Designing a minibinder against low molecular weight phosphotyrosine protein phosphatase

Our target is low molecular weight phosphotyrosine protein phosphatase from Apocrita: MSKKKNVLMVCFGNTCRSPIAEAVFRKFIEKHNMSDEWEVDSAALFGYHEGKGINAKSLEVLEKNGITDYNHIARTINKEDFENFDWIFGMDYYNIGHLGRIQPQGTKAKVELLGLYDPEGEIVIEDPYFDNDISRFEKAYEQCSRCIPVFIQRQDTS

We start from this minibinder: MLEEIEGMSEDEIKKFILEKILFPLGEIMNKYYREIEKKTGIPLSQNPVYMAIDIIFQKVMAELEK

The two are predicted to dock like this:
Amino acid sequence: MSKKKNVLMVCFGNTCRSPIAEAVFRKFIEKHNMSDEWEVDSAALFGYHEGKGINAKSLEVLEKNGITDYNHIARTINKEDFENFDWIFGMDYYNIGHLGRIQPQGTKAKVELLGLYDPEGEIVIEDPYFDNDISRFEKAYEQCSRCIPVFIQRQDTS
Amino acid sequence: MLEEIEGMSEDEIKKFILEKILFPLGEIMNKYYREIEKKTGIPLSQNPVYMAIDIIFQKVMAELEK
């Protein structure tokens, strides 16, 4: 009956960065037997890609890192998300600014930059959408992989 | 810019707007607000220039999604 801590990963279109963050988070909580305590989802700021699956380069990066069978359909964040989730993470400052503008007053969600938890100090997880090179997708995976354990560890010790 | 649009399909025009206008605008906003928020301590969501640009951005995105 104890309520899970709910986390929502948000980026521009929910096909590149936030699915990577969601997948990394889910793998971490499953590996450490924390699925009774944590739940994760992802969403987009805008509906341009709504209904689409994960970007092929993001999927490739996930598969190279042992995350297979990850399935996600892009969806747009809604007002109820700000009440249903305890944390809403943006990937860059534009995400955070937009989330702060649309967040209804008095809702519970803590809107933060995921990159603030990066021990290497790379605060912005840059949008790779128009890049022909997979390297920005790989970098996004690396940044998420550093940030997520730090975030979770800090919540467990507080 | 108008000559670059001539001859494009609707989907090509939408991609052009997203890639050449909205994404660069978003990158500028991302860089600009990093500096302003650090210097002022004012949340990005309370900056009136940011709010105006973000509202326009959202309206343009709604048209592209049609």

Every structure and binding outcome here is a computational prediction, and none comes from an assay.

We begin with E19Y+Y50F. E19, in binder helix 1, rests on target F130, while Y50, in helix 2, hydrogen-bonds to the target backbone at Y94 and H98. The pair is predicted to favor binding and becomes the parent, the design we build on. Y19 adds a hydrogen bond to target Y129, and F50 packs against target Y94, G97 and H98 without the old bonds. Aromatic packing at either site could explain the gain.

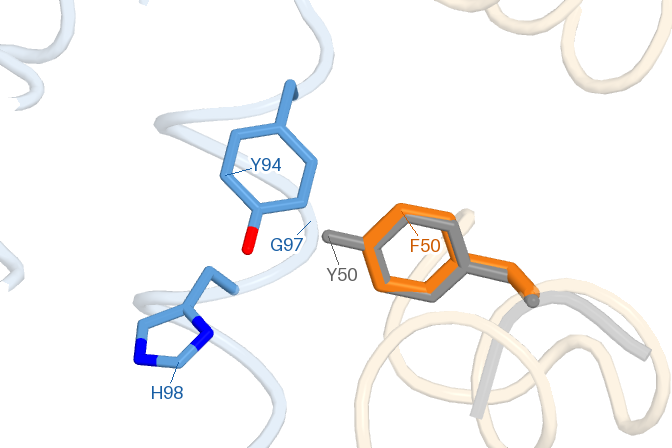
Binder Y50F beside target Y94, G97 and H98, with the old side chain gray, the new one orange and target residues blue. Only one of the repeated predictions is pictured each time, with dashes for its possible hydrogen bonds; the text counts only contacts that most of the models share.

P24K replaces a helix 1 proline that has no steady target contact. Carrying it, the binder is predicted to bind far better than the parent, so we keep it. The lysine makes no steady contact either, but binder F16 and K20 now reach target F130. Proline disrupts helical hydrogen bonding, so removing it probably lets the helix sit better.

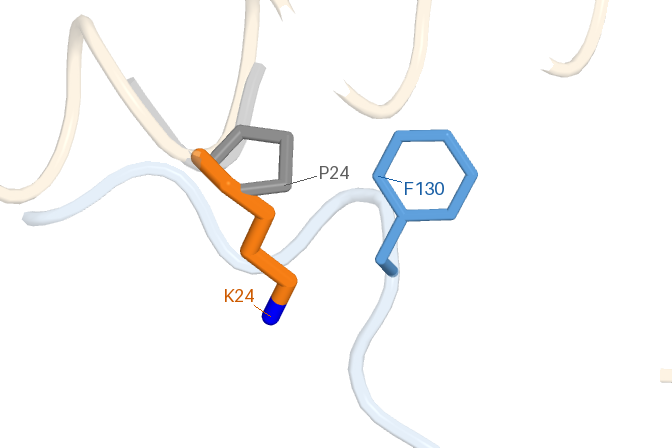
Binder P24K, shown with target F130.

Next comes N30S+M61N. Binder N30 touches target D92 and bonds to the Y94 backbone, while binder M61 lies against target F12, F46 and Y48. Computed affinity falls far below the parent's. S30 bonds to the target's Y93 backbone instead, and N61 trades two aromatic neighbors for a backbone bond to target G47. Either change could be responsible.

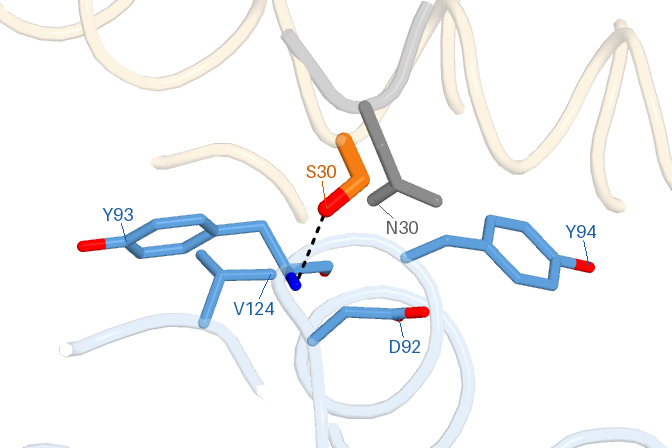
Binder N30S near target D92, Y93, Y94 and V124.

In K15Q+F23A, the old lysine grazes target Y48, and the phenylalanine sits against target D127, Y129 and F130. The pair seems strongly unfavorable in the prediction. Q15 stays peripheral, while A23 touches target F12 and F130 but loses D127 and Y129. Alanine may be too short here, though it isn't tested alone.

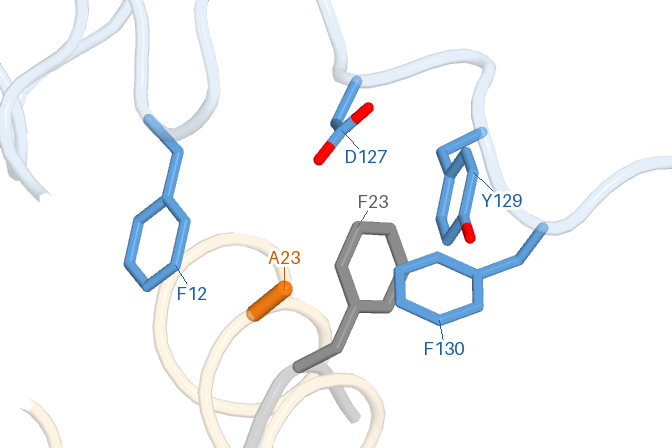
Binder F23A among target F12, D127, Y129 and F130.

Now take M61N by itself, replacing the helix 2 methionine that spans target F12, F46 and Y48. The binder is expected to bind far worse than the parent. Asparagine retains only target F46, which suggests that this aromatic patch wants a long, nonpolar side chain.

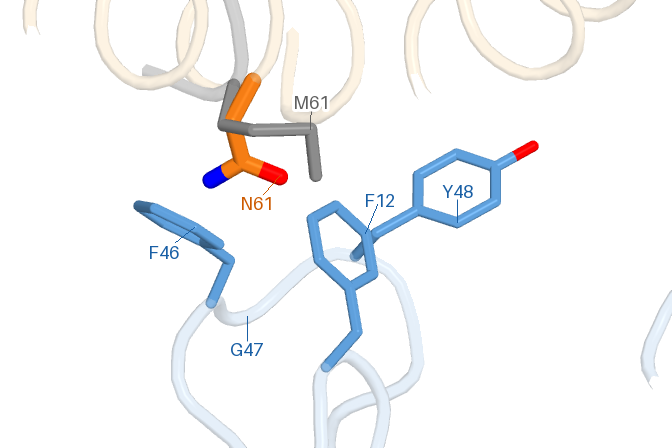
Binder M61N beside target F12, F46, G47 and Y48.

D54Y+Q58D changes two polar residues on helix 2. D54 hydrogen-bonds to target Y94 and H98 and forms a salt bridge with R101, which binder Q58 also bonds to. Predicted affinity drops sharply. The variant cannot be placed reliably, so we have no new contacts to read, but a bulky ring plausibly disrupts the aspartate's network.

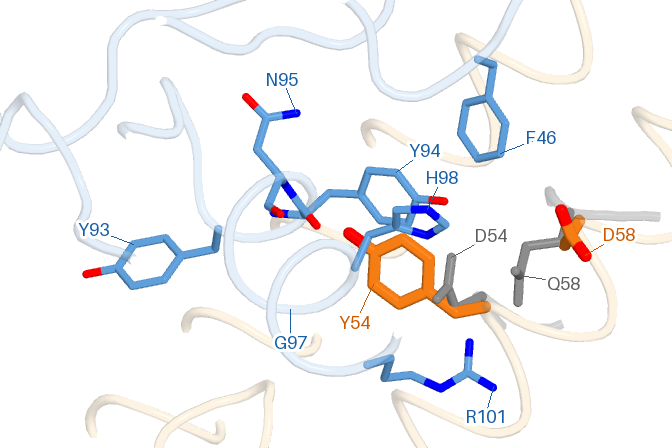
Binder D54Y+Q58D laid onto the parent's pose, near target F46, Y94, H98 and R101.

With F50M+L64Y, we replace a ring touching target Y94, G97, H98 and R101, and a leucine touching target Y48. The modelled effect on binding is very unfavorable. Again the binding geometry is uncertain. Lost ring packing or crowding by the new tyrosine might be the cause.

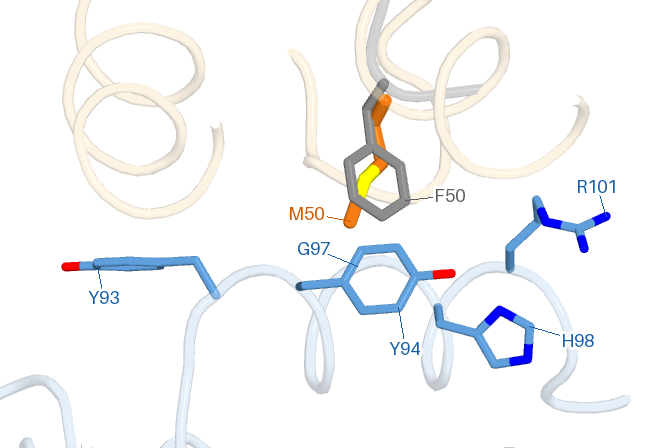
Binder F50M with target Y93, Y94, G97, H98 and R101.

Consider Y19W+I55E. Binder Y19 hydrogen-bonds to target H49 amid F12, Y48, Y129 and F130, while binder I55 only brushes target R101. This variant is predicted to bind worse than the parent. W19 loses target H49 and Y48, and E55 forms no salt bridge. Binder Q58 also loses its bond to target R101, so both sites may contribute.

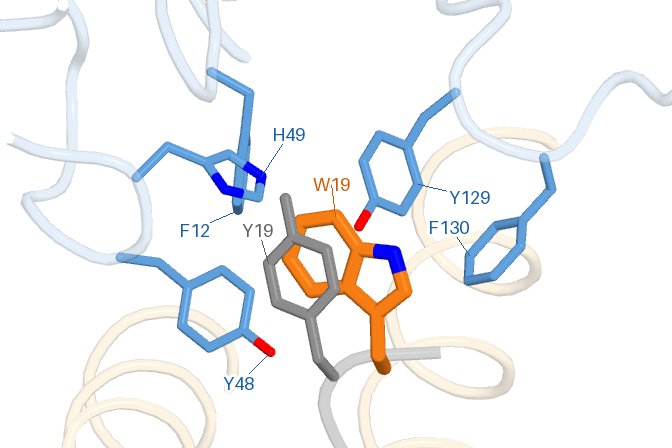
Binder Y19W among target F12, Y48, H49, Y129 and F130.

Y19W+F57I replaces the same tyrosine along with a helix 2 ring resting on target F12 and Y94. Computed affinity is greatly decreased. W19 keeps the aromatic neighbors but lacks the bond to target H49, and I57 even adds target F46. The missing bond may matter, but the contacts don't explain so large a loss.

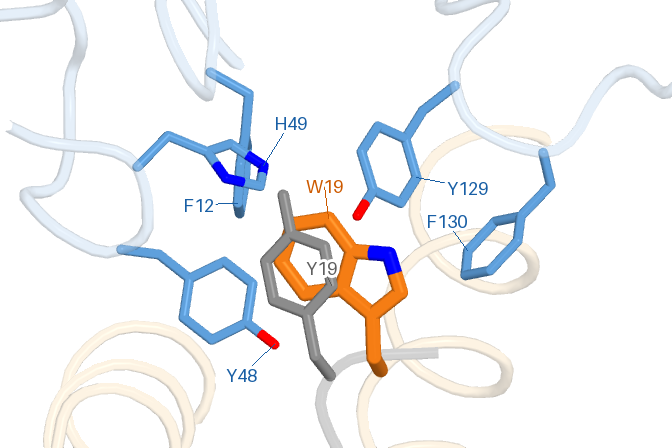
Binder Y19W in this variant, with target F12, Y48, H49, Y129 and F130.

F23Y+N30S alters the ring beside target D127 and the asparagine bonded to the target's Y94 backbone. In the parent, the pair is predicted to be highly unfavorable. Y23 gains a hydrogen bond to target D127, while S30 again switches its bond to target Y93. That switch may outweigh whatever the tyrosine offers.

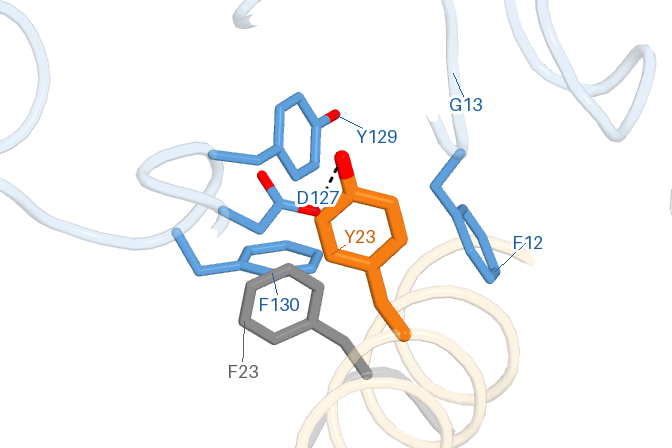
Binder F23Y near target F12, G13, D127, Y129 and F130.

What about N30S alone, at the contact with target D92 and Y94? Carrying it, the binder is modelled as binding far worse. Serine touches target D92, Y93 and Y94 but bonds to the backbone of Y93. Asparagine's longer amide probably fits this backbone better, and its loss could account for both earlier pairs containing N30S.

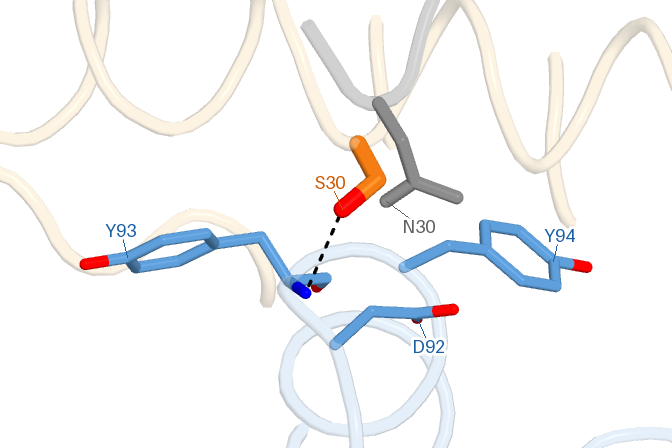
Binder N30S beside target D92, Y93 and Y94.

K20N+R34Q removes two positive charges from helix 1, where K20 touches target F130 and R34 touches target Y93. Predicted affinity is much lower than the parent's. Both replacements keep those partners, but binder F16 and Y19 lose target F130. The cause may be a shifted helix or the altered charge, and the contacts don't settle it.

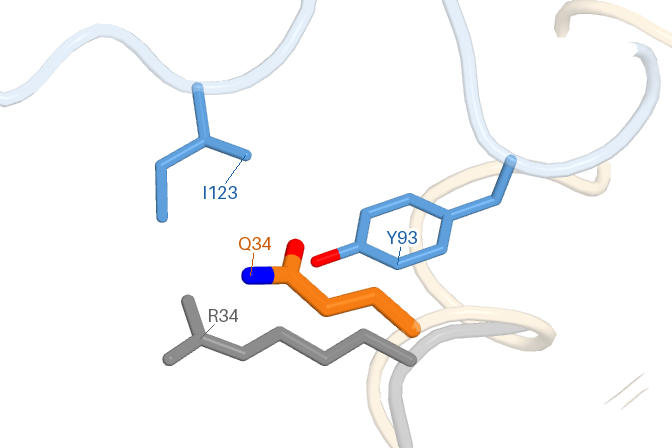
Binder R34Q with target Y93 and I123.

In F23Q+Q58E, we change the ring against target D127, Y129 and F130, and the glutamine bonded to target R101. The prediction is favorable, and this becomes the parent. Q23 hydrogen-bonds to target D127 while touching F12 and F130, and E58 makes a salt bridge with target R101. Both look like good matches for charged partners, though we can't divide the credit.

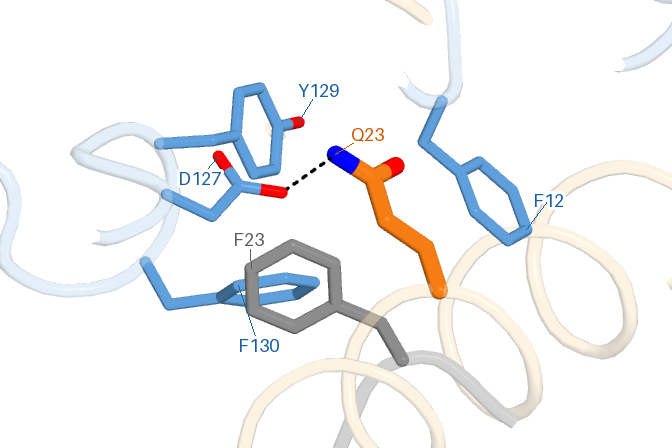
Binder F23Q among target F12, D127, Y129 and F130.

Next is Y19K+D54N. Binder Y19 now lies against target F12, Y48 and H49, and binder D54 still holds target Y94, H98 and R101. The variant is expected to bind far worse, and no dependable pose emerges. Losing either the aromatic ring or the negative charge could be to blame.

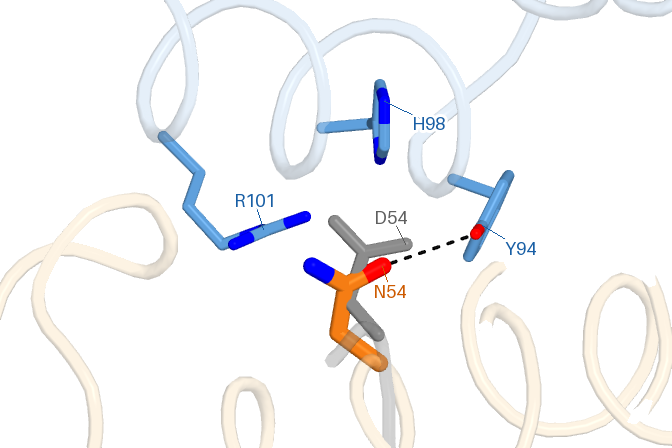
Binder D54N with target Y94, H98 and R101.

E4D+F57L shortens a loop glutamate bonded to target Y129 and replaces the ring on target F12 and Y94. Computed affinity roughly matches the parent's, so the parent stays. D4 keeps the hydrogen bond, and L57 touches target F46 and Y94. Leucine apparently supplies enough nonpolar surface, unless the two mutations offset each other.

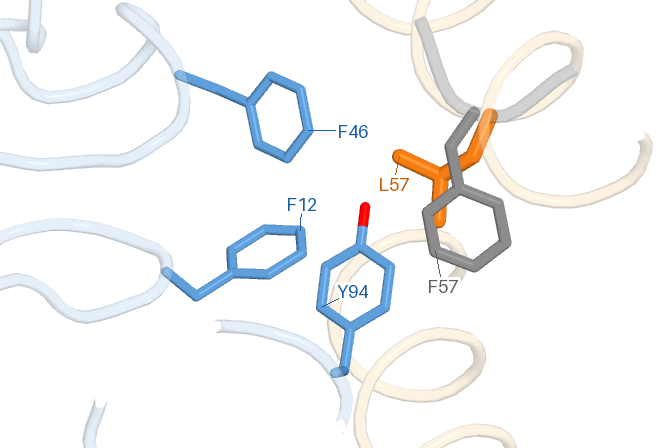
Binder F57L beside target F12, F46 and Y94.

For Y33V+E65R, the old tyrosine leans on target Y94, and the glutamate bonds to the target's G47 backbone. The pair seems unfavorable to predicted binding. V33 touches target Y93 instead, and R65 exchanges the backbone bond for a salt bridge with target E50. The new bridge presumably doesn't repay what is lost.

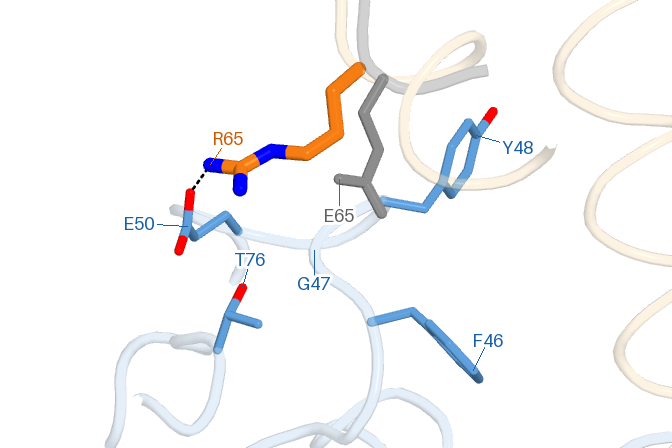
Binder E65R near target F46, G47, Y48, E50 and T76.

G26A+M51I changes a helix 1 glycine that scarcely reaches target Y94 and a helix 2 methionine against target R101. With both, the binder is predicted to bind better, and we carry them forward. A26 packs against target F12 and Y94, while I51 keeps target R101. Alanine may fill a gap and steady the helix, although its effect isn't isolated.

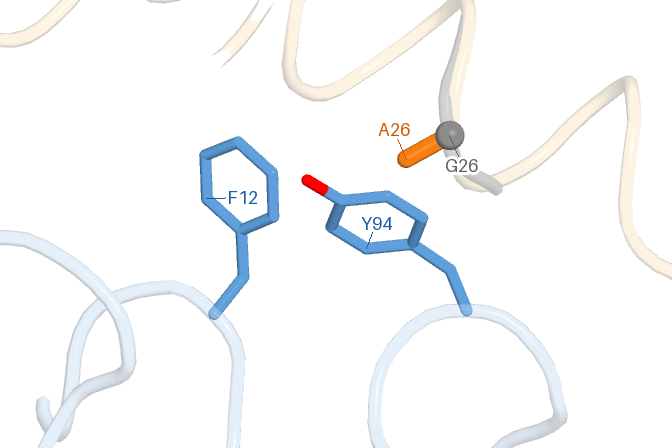
Binder G26A beside target F12 and Y94.

E37A trims a helix 1 glutamate that just skims target Y93. Predicted affinity is about level with the parent's, and we leave the mutation out. Alanine is equally marginal there, which suggests that this position contributes little.

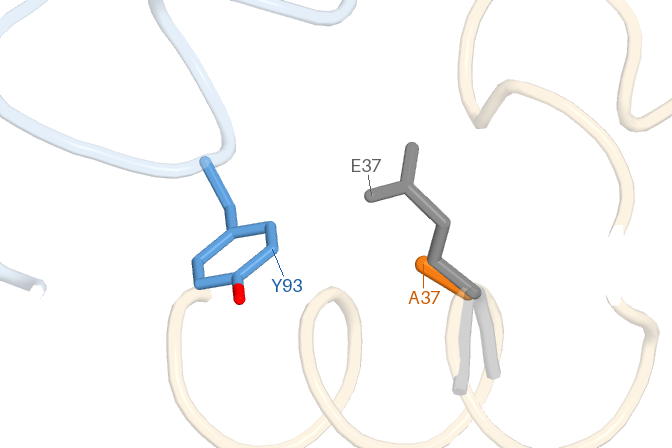
Binder E37A with target Y93.

That leaves E19Y+F23Q+P24K+G26A+Y50F+M51I+Q58E as our best design, with a confidently modelled interface and far better predicted binding than the start: MLEEIEGMSEDEIKKFILYKILQKLAEIMNKYYREIEKKTGIPLSQNPVFIAIDIIFEKVMAELEK

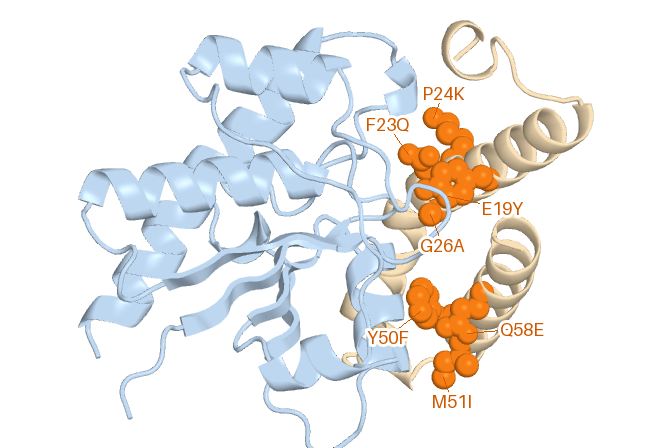
The final complex, with the target pale blue, the binder pale orange and side chains that differ from the start as orange spheres.

So what does this target want? The predictions favor nonpolar packing over its F12, F46, Y48 and Y94. On the binder, that means methionine at 61, tyrosine at 19, alanine at 26, and phenylalanine at 50 and 57, with leucine apparently tolerated at 57. They also favor well-placed polar groups: asparagine at 30 for the target's Y93 and Y94 backbone, glutamine at 23 for target D127, and acids at 54 and 58 for target H98 and R101.

The clearest things to avoid, each isolated by a single mutation, are proline at binder position 24, serine at 30 and asparagine at 61. Paired mutations argue more tentatively against tryptophan or lysine at 19, replacing the binder's D54, and neutralizing its K20 and R34 together.